Designing a minibinder for a Spiroplasma DivIVA domain-containing protein

Target sequence: MKNDNSFKLAKEDILEKKFQINFKGYDAQEVDRFLDIVQKDYDAFNKIMETHIDEISRLKEKLKEIIEEHEKLKSNYEIVMQQRDKLEEKGLRNVDIINRLSKLESKVNK

Starting binder: GLSPEQREILREQKRRGRRAIREAAKQGSPEARQDAFQAVLRDADRSLEENGVSPIKSQNMLAFLMLEMRDFLRDPAAAAASS

Folding the sequences together gives this model.
């Protein structure tokens, strides 16, 4: 597919290429000329592929960092929730103690 | 990158292509060599498609295969002797 100016050839150009044949064989100039274009496109494809591989590696490292940070936050959240639960338990004990003292105070005053 | 299975498929297509080119070179006819050359490329394209290789990777592999045939296309007698 020749969809922009980045590459000279489409797949069909490679598959369907026929070189001029004379009594000595193929036209060497035509062969060299076409293969130079093929080489140029091949090198461009490989450079683009190399760029994509590098970007994939960079994205994988970033994903690893995000996963590690998520686990750290999850651990911290669990610690904070445990401390919240302890404070709620202490609050319920304090209310219970106050209620018991109030009952005792009302019995003494009657 | 390519899976180990995809790499093995491409390796096999390269072997088959090189073998077919060597056999065509023994025939000596430019027309027979061009027919064999085109058949090698079409067979490779079909195999890559059947094995799920993306169109852009397929084009790149066909380009590689054609470039490996450069010496054969320029001097078939020398290529046949060296194979």
């Amino acid at each position: 597919m020749k969809n922009d100016n980045s590459f000279k050839l489409a797949k069909e150009d490679i598959l369907e290429k026929k070189f001029q044949i004379n009594f000595k064989g193929y036209d060497a100039q035509e062969v060299d000329r076409f293969l130079d274009i093929v080489q140029k496109d091949y090198d461009a494809f490989n450079k683009i592929m190399e760029t994509h591989i590098d970007e994939i590696s960079r994205l994988k490292e970033k994903l690893k960092e995000i996963i590690e940070e998520h686990e750290k936050l999850k651990s911290n959240y669990e610690i904070v929730m445990q401390q919240r639960d302890k404070l709620e338990e202490k609050g319920l004990r304090n209310v219970d103690i106050i209620n018991r003292l109030s009952k005792l105070e009302s019995k003494v005053n009657k | 990158g390519l899976s180990p299975e995809q790499r093995e498929i491409l390796r096999e297509q390269k072997r088959r292509g090189r073998r077919a080119i060597r056999e065509a070179a023994k025939q000596g006819s430019p027309e027979a060599r061009q027919d064999a050359f085109q058949a090698v490329l079409r067979d490779a394209d079909r195999s890559l498609e059947e094995n799920g290789v993306s169109p852009i990777k397929s084009q790149n592999m066909l380009a590689f295969l054609m470039l490996e045939m450069r010496d054969f296309l320029r001097d078939p007698a020398a290529a046949a002797a060296s194979s």

Every structure and binding outcome here is a computed prediction, not a measurement.

1. The binder's Gly1 only grazes target Ile53, while in its third helix Met66 lies against target Phe19, Phe34 and Leu35, and Leu67 against Leu35, Val38, Gln39 and Tyr42. Would G1A, M66E and L67E together be a step backward? Yes, predicted binding worsens greatly, and the starting design stays. The variant has no reliable bound pose. Burying two negative charges on a mostly hydrophobic surface is the likely cause, though the changes are not tested separately.

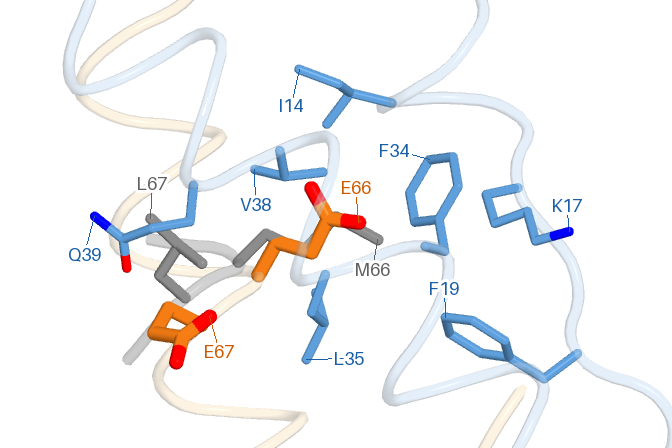
M66E and L67E laid onto the earlier design's pose near target Phe19, Phe34, Leu35 and Val38, with old side chains gray, new ones orange and target residues blue. These views use one predicted model apiece and draw its polar contacts as dashes; a bond that most other predictions lack is treated as absent in the text.

2. Gln59, in the binder's third helix, hydrogen-bonds to the backbone of target Leu9 and touches Ala10 and Lys11. Does Q59Y cost us any binding? No, it is predicted to gain binding, and the change is carried forward. The tyrosine lies against target Leu9, Ala10, Lys11, Ile14, Asp41 and Phe45, and hydrogen-bonds to Asp41. Its ring probably helps by covering more hydrophobic surface while still offering a polar tip.

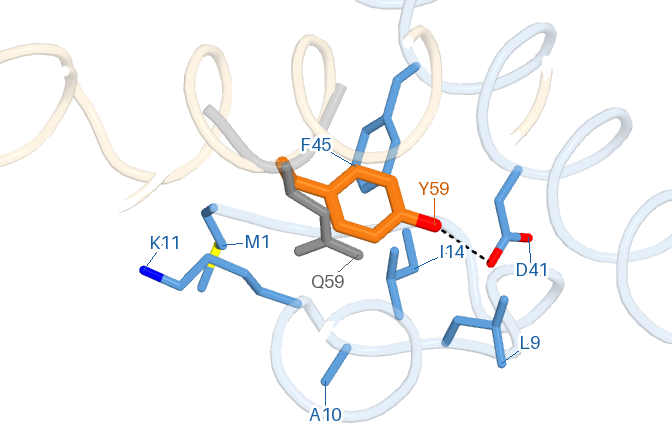
Q59Y with target Leu9, Lys11, Ile14, Asp41 and Phe45.

3. In the binder's second helix, Gln34 touches target Lys18 and Tyr26, bonding to the Phe19 backbone and, through its own backbone, to Tyr26. Is Q34M an improvement over the best design so far? No, it is predicted to be on par, and Gln34 stays. Methionine keeps the Lys18 and Tyr26 contacts and rests against Phe19 instead of hydrogen-bonding to it. A flexible side chain of similar length seems an adequate substitute.

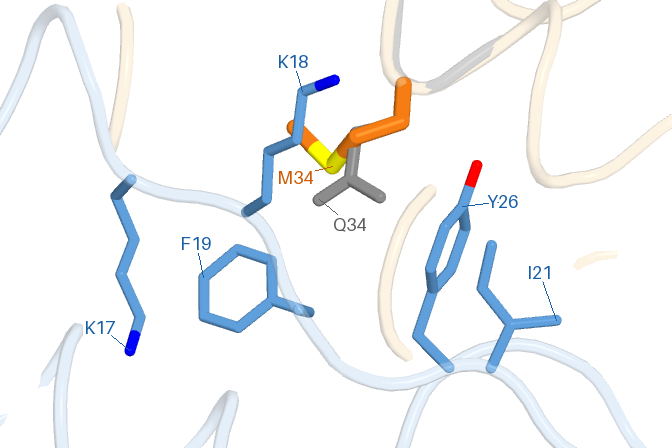
Q34M with target Lys18, Phe19 and Tyr26.

4. Pro76, in the binder's fourth helix, has no lasting contact with the target. Is P76Y expected to enhance or reduce affinity? It is expected to do neither, and is set aside. The new ring reaches target Gly25 and Tyr26, but extra contact at this edge of the interface appears to be worth little.

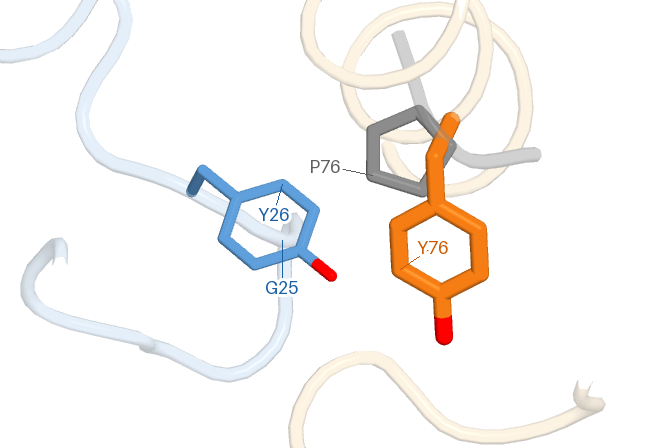
P76Y with target Gly25 and Tyr26.

5. Pro30, in the binder's second helix, sits against target Ile21 and Tyr26, and its backbone hydrogen-bonds to Tyr26. Would ordering P30D give me a better binder than I have now? No, the prediction is a worse binder, so Pro30 stays. Aspartate touches only Ile21. Binder Glu31 loses Ile21 and Gln34 loses Tyr26, although Arg33 picks up a bond to Tyr26. The rigid, nonpolar proline probably seats this end of the helix better than a charged residue does.

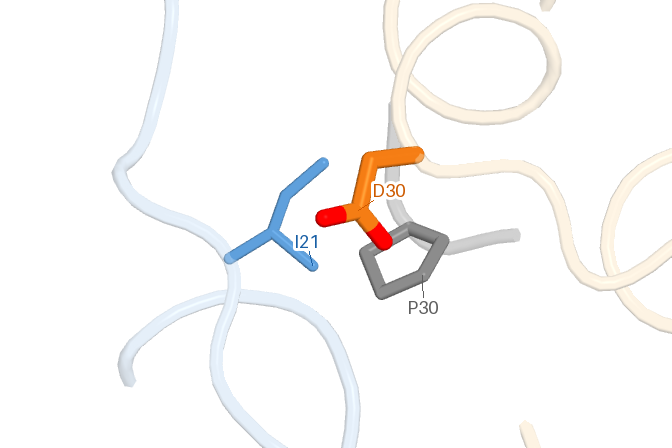
P30D with target Ile21, the old binder laid onto the new pose.

6. Asn60, in the binder's third helix, touches target Tyr42 and hydrogen-bonds to Asn46. Would N60F be a step backward? Yes, modelled binding falls sharply, and the change is dropped. Phenylalanine meets target Tyr42 and Phe45, but the Asn46 bond disappears and binder Ala63 loses Tyr42. One possible explanation is crowding, since the neighbouring binder Tyr59 already lies against Phe45.

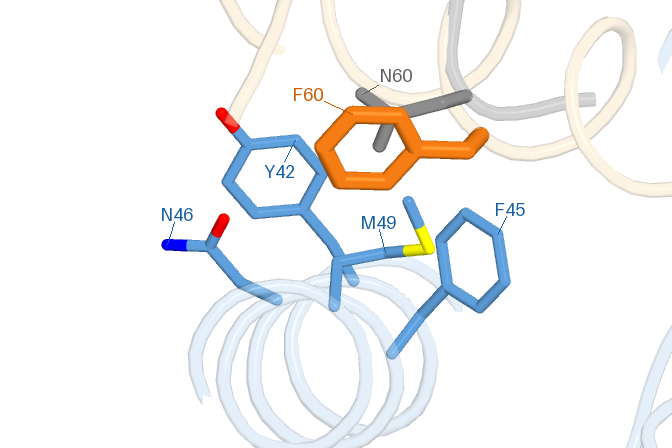
N60F with target Tyr42, Phe45 and Asn46.

7. The binder's Leu67 nestles among target Leu35, Val38, Gln39 and Tyr42. Does L67H cost us anything? Yes, a great deal of predicted binding is lost, and Leu67 stays. Histidine contacts only Gln39, with which it forms a hydrogen bond. Nearby, binder Phe64 loses target Tyr42 and Met66 loses Phe34. A polar bond is apparently a poor trade for leucine's hydrophobic fit.

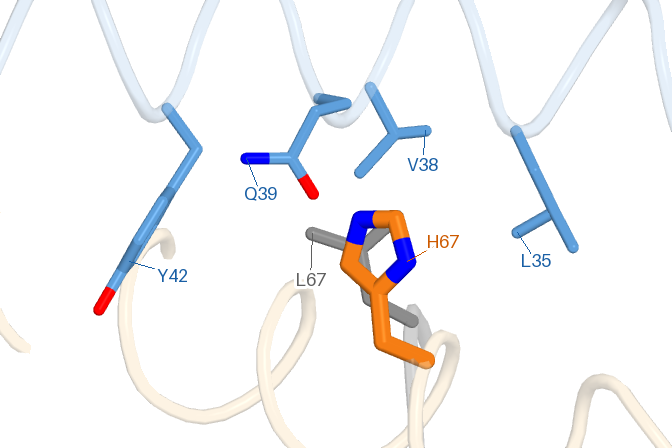
L67H with target Leu35, Val38, Gln39 and Tyr42.

8. The binder's Tyr59 spans target Leu9 to Lys11, Ile14, Asp41 and Phe45, while Ala63 and Phe64 both touch Tyr42. Is the Y59R, A63G and F64N variant an improvement? No, it is a predicted step backward and is not kept. Arginine touches target Phe7, Ala10 and Lys11 and bonds to the Leu9 backbone, but misses Ile14, Asp41 and Phe45. Gly63 makes only faint contact, and Asn64 hydrogen-bonds to Tyr42. Reduced hydrophobic cover may explain the loss, but no single change can be blamed.

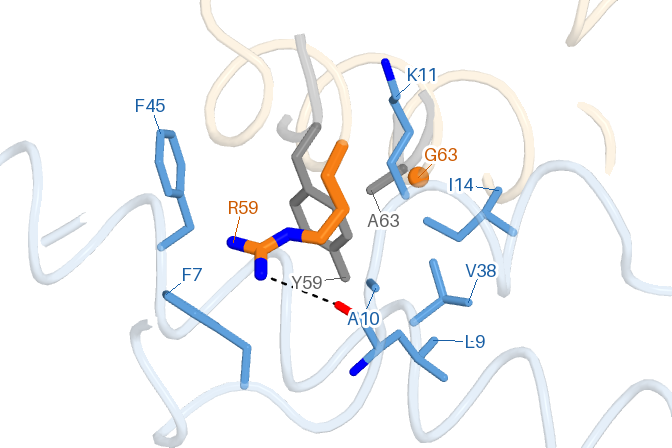
Y59R and A63G with target Phe7, Leu9, Lys11, Ile14 and Val38.

9. The binder's Gln38, in the second helix, bonds to the backbone of target Lys17 and touches Lys18. Its Leu62 rests on Lys11 and Leu15, and its Tyr59 bridges Lys11 and Asp41. Are Q38K, Y59N and L62I together expected to enhance or reduce affinity? Neither is expected, and none is kept. Lys38 touches target Glu16, Asn59 only Lys11, and Ile62 both Lys11 and Ile14. The contacts do not explain why losing the tyrosine is tolerated, though the other changes may compensate.

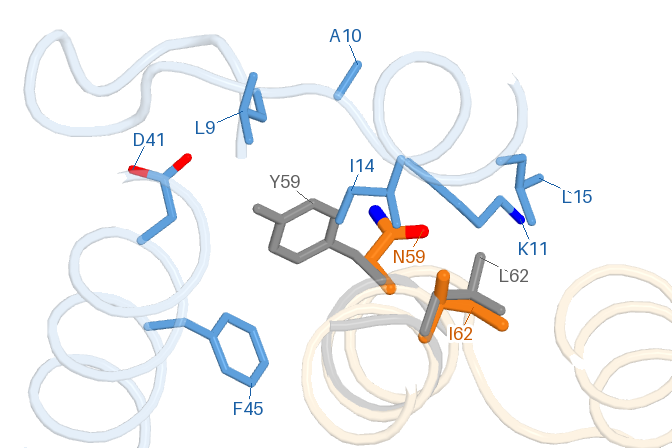
Y59N and L62I with target Lys11, Ile14, Leu15 and Asp41.

10. Leu62 meets target Lys11 and Leu15 from the binder's third helix. Would ordering L62F give me a better binder? No, a much worse one by prediction, so Leu62 stays. The ring keeps both contacts and adds Ile14, yet elsewhere binder Asp45 no longer lies against target Lys11, Leu67 loses Leu35, and Gln34 loses its backbone bond to Tyr26. Such scattered losses suggest that the bulkier side chain shifts the whole binder.

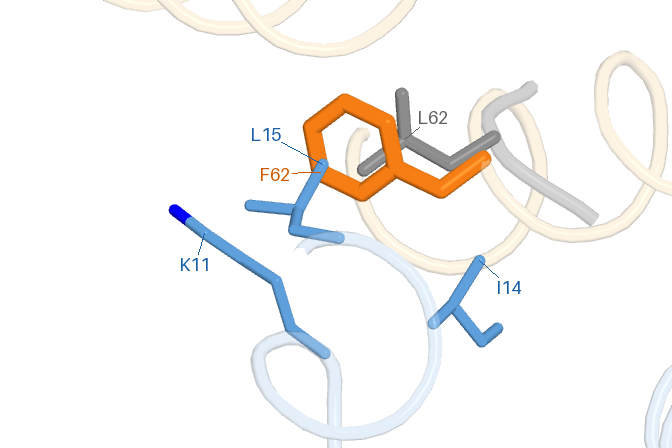
L62F with target Lys11, Ile14 and Leu15.

11. The binder's Leu67 still occupies its place among target Leu35, Val38, Gln39 and Tyr42. Would L67T be a step backward? Yes, computed binding worsens greatly, and the change is discarded. No dependable pose emerges, so there are no new contacts to read. Threonine is shorter, more polar and less suited to a helix, and together with histidine it suggests that this site needs leucine's nonpolar reach.

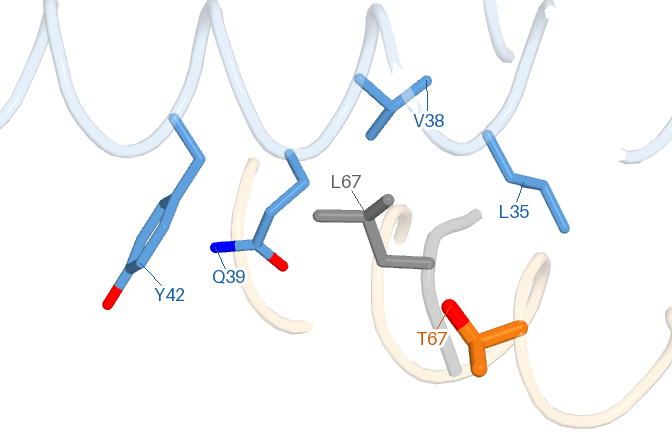
L67T with target Leu35, Val38, Gln39 and Tyr42.

12. The binder's Gln38 lies along target Lys18 and bonds to the Lys17 backbone. Does Q38T cost us anything? No, predicted binding holds, but with no gain Gln38 stays. Threonine hydrogen-bonds to Lys18 instead. One polar contact with this target loop seems about as good as another.

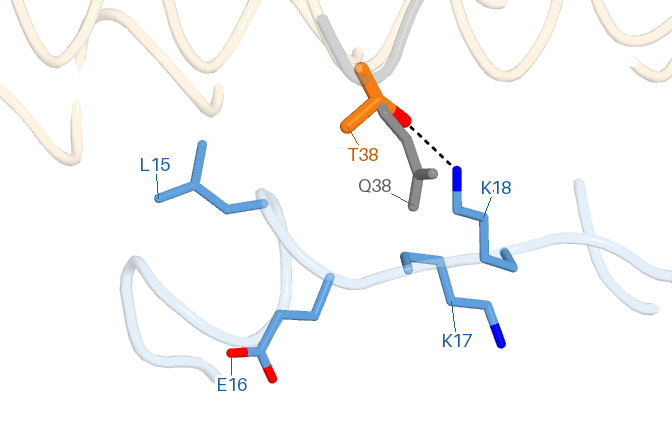
Q38T with target Lys17 and Lys18.

13. Besides Gln38 at target Lys17 and Lys18, the binder has Phe72, with no stable target contact, and Arg74, in a salt bridge with target Asp32. Is the Q38S, F72Y and R74S variant an improvement? No, it is modelled as on par and is left behind. Ser38 just brushes target Lys17, Tyr72 brushes Tyr26, and Ser74 brushes Val31 and Asp32. Both the Lys17 bond and the salt bridge look dispensable, perhaps because water competes for such polar groups.

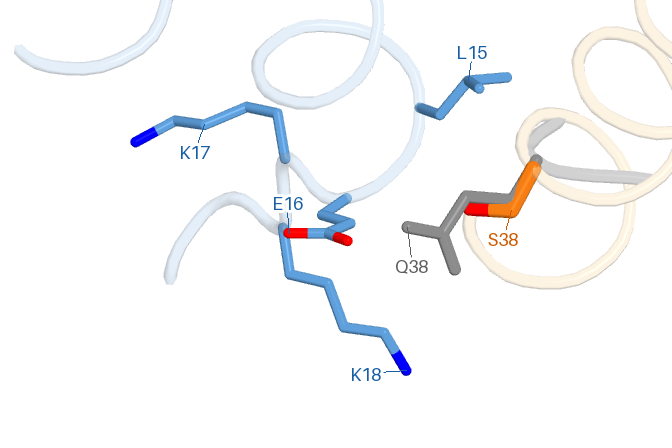
Q38S with target Lys17 and Lys18.

14. The binder's Tyr59 reaches target Asp41 and Phe45 among others, Asn60 meets Tyr42 and Asn46, and Met66 lies on Ile14, Phe34 and Leu35. Are Y59Q, N60F and M66L together expected to enhance or reduce affinity? They are expected to do neither, and are not kept. Gln59 regains its bond to the target's Leu9 backbone, Leu66 touches only Leu35, and Phe60 spreads across Phe7, Asp41, Tyr42 and Phe45. Since N60F alone fares so badly, rings at 59 and 60 may compete for the same space, though M66L could also play a part.

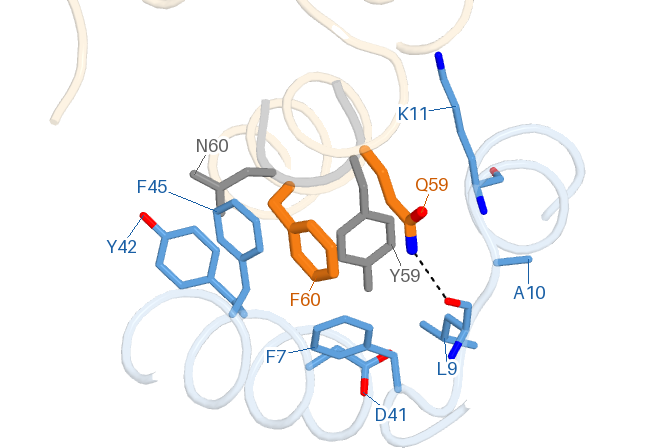
Y59Q and N60F with target Phe7, Leu9, Asp41, Tyr42 and Phe45.

15. The binder's Gln38 contacts target Lys17 and Lys18, Leu62 contacts Lys11 and Leu15, and Leu67 sits between Leu35 and Tyr42. Would ordering Q38W, L62Y and L67Y together give me a better binder? No, the prediction is far worse, and all three are dropped. The variant cannot be placed on the target with confidence. The large rings may not fit, which would agree with L62F, but their separate effects are unknown.

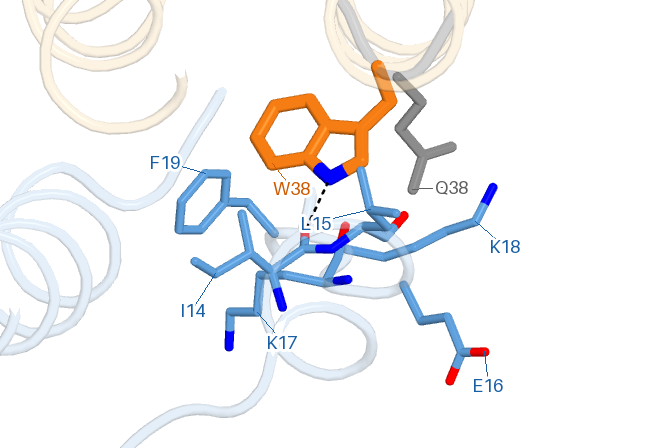
Q38W with target Leu15, Lys17, Lys18 and Phe19.

16. The binder's Gln34 engages target Lys18, the Phe19 backbone and Tyr26. Would Q34V be a step backward? Yes, predicted binding drops steeply, and Gln34 stays. Valine keeps Tyr26 and touches Ile21, but reaches neither Lys18 nor Phe19. Methionine also lacks the Phe19 hydrogen bond and is tolerated, so the likelier problem is valine's short, branched shape.

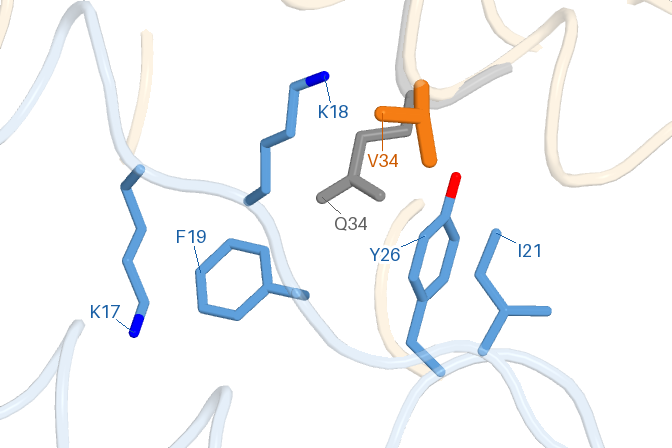
Q34V with target Lys18, Phe19, Ile21 and Tyr26.

17. Asp45, in the binder's second helix, forms a salt bridge with target Lys11 and touches Leu15. Does D45L cost us anything? No, modelled binding holds steady, and the change is not adopted. Leucine keeps the Leu15 contact, while binder Glu49 takes over the salt bridge with Lys11, which may be why the aspartate is not missed.

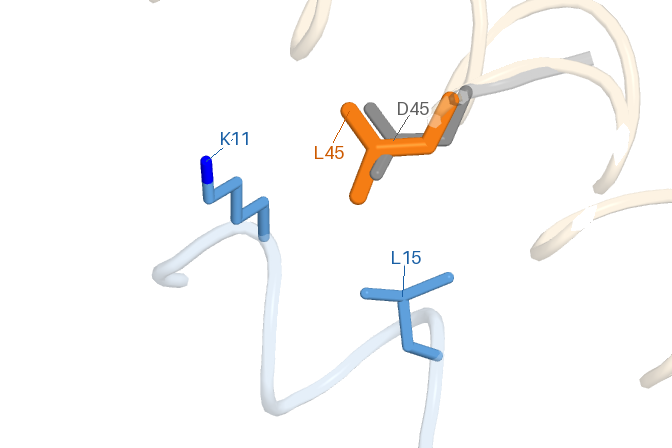
D45L with target Lys11 and Leu15.

18. Along the binder's third helix, Ile56 touches target Phe45, Asn60 meets Tyr42 and Asn46, and Ala63 touches Tyr42. Is the I56F, N60G and A63L variant an improvement over the best design so far? Yes, it is a predicted improvement, and all three changes are carried forward. Phe56 lies against target Lys2, Phe7, Phe45, Ile48 and Met49, and Leu63 against Ile14, Val38, Asp41 and Tyr42. Gly60 hardly meets the target, and the Asn46 bond is gone. Two larger hydrophobic side chains probably fill the surface better, with glycine leaving room between them, but the credit belongs to the set.

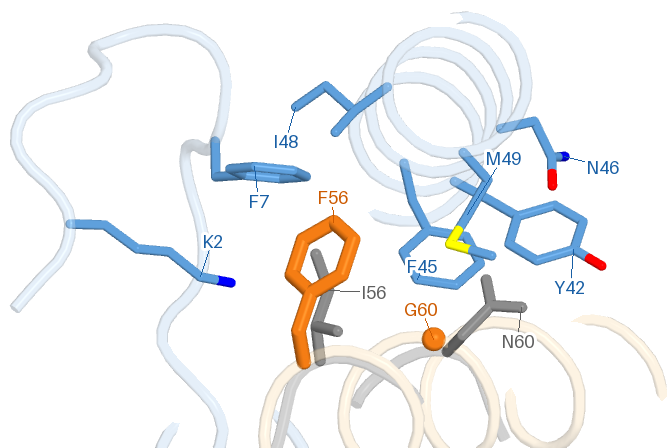
I56F and N60G with target Phe7, Tyr42, Phe45, Ile48 and Met49.

19. Ser58, in the binder's third helix, makes no persistent target contact. Is S58F expected to enhance or reduce affinity? It is expected to reduce it, so Ser58 stays. The ring touches target Lys11, and binder Asp45 regains Leu15. These added contacts do not account for the decline.

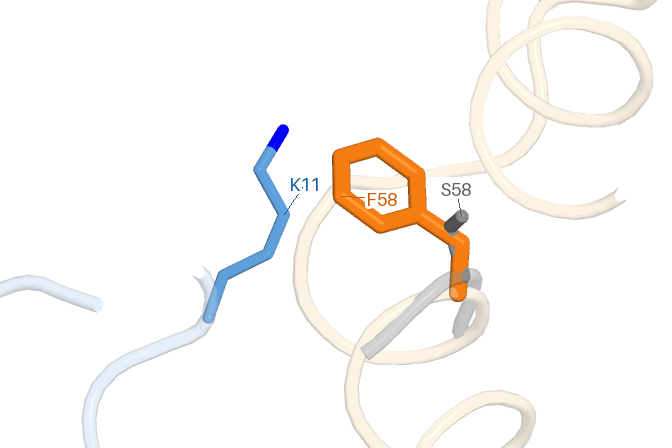
S58F with target Lys11.

The best design overall is variant 18, which carries I56F, Q59Y, N60G and A63L. It has a confidently modelled interface and is predicted to bind far better than the starting design.

Final binder: GLSPEQREILREQKRRGRRAIREAAKQGSPEARQDAFQAVLRDADRSLEENGVSPFKSYGMLLFLMLEMRDFLRDPAAAAASS

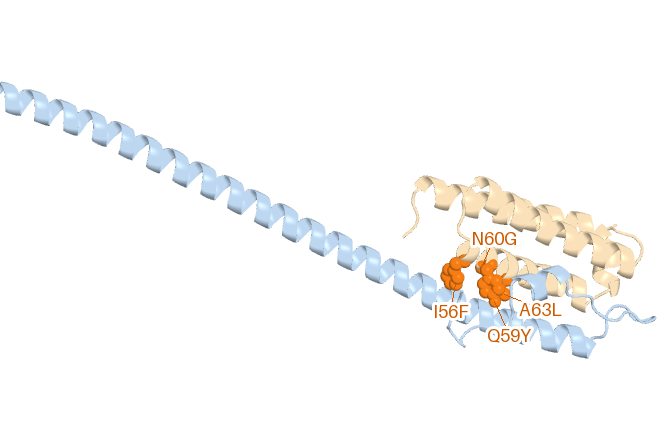
The final complex, with the target pale blue, the binder pale orange and the side chains that differ from the start as orange spheres.

The predictions favor a binder whose third helix covers the target's hydrophobic surface with well-fitted side chains. Leucine at binder position 67, against target Val38, Gln39 and Tyr42, is preferred to histidine or threonine. Binder Met66 covers target Ile14, Phe19, Phe34, Leu35 and Val38, and binder Leu62 suits target Lys11, Ile14 and Leu15. Tyrosine at 59, bonding to target Asp41, is favored over glutamine. Binder Phe56, Gly60 and Leu63 are favored as a group, extending the cover toward target Phe7, Ile48 and Met49.

On the second helix, the predictions favor proline at 30 and a long, flexible glutamine or methionine at 34, facing the target loop from Lys18 to Tyr26. Binder positions 38, 45, 74 and 76 look more forgiving. They argue against polar or charged residues at 67, aspartate at 30, valine at 34, phenylalanine at 58 or 62, and phenylalanine at 60 beside Tyr59.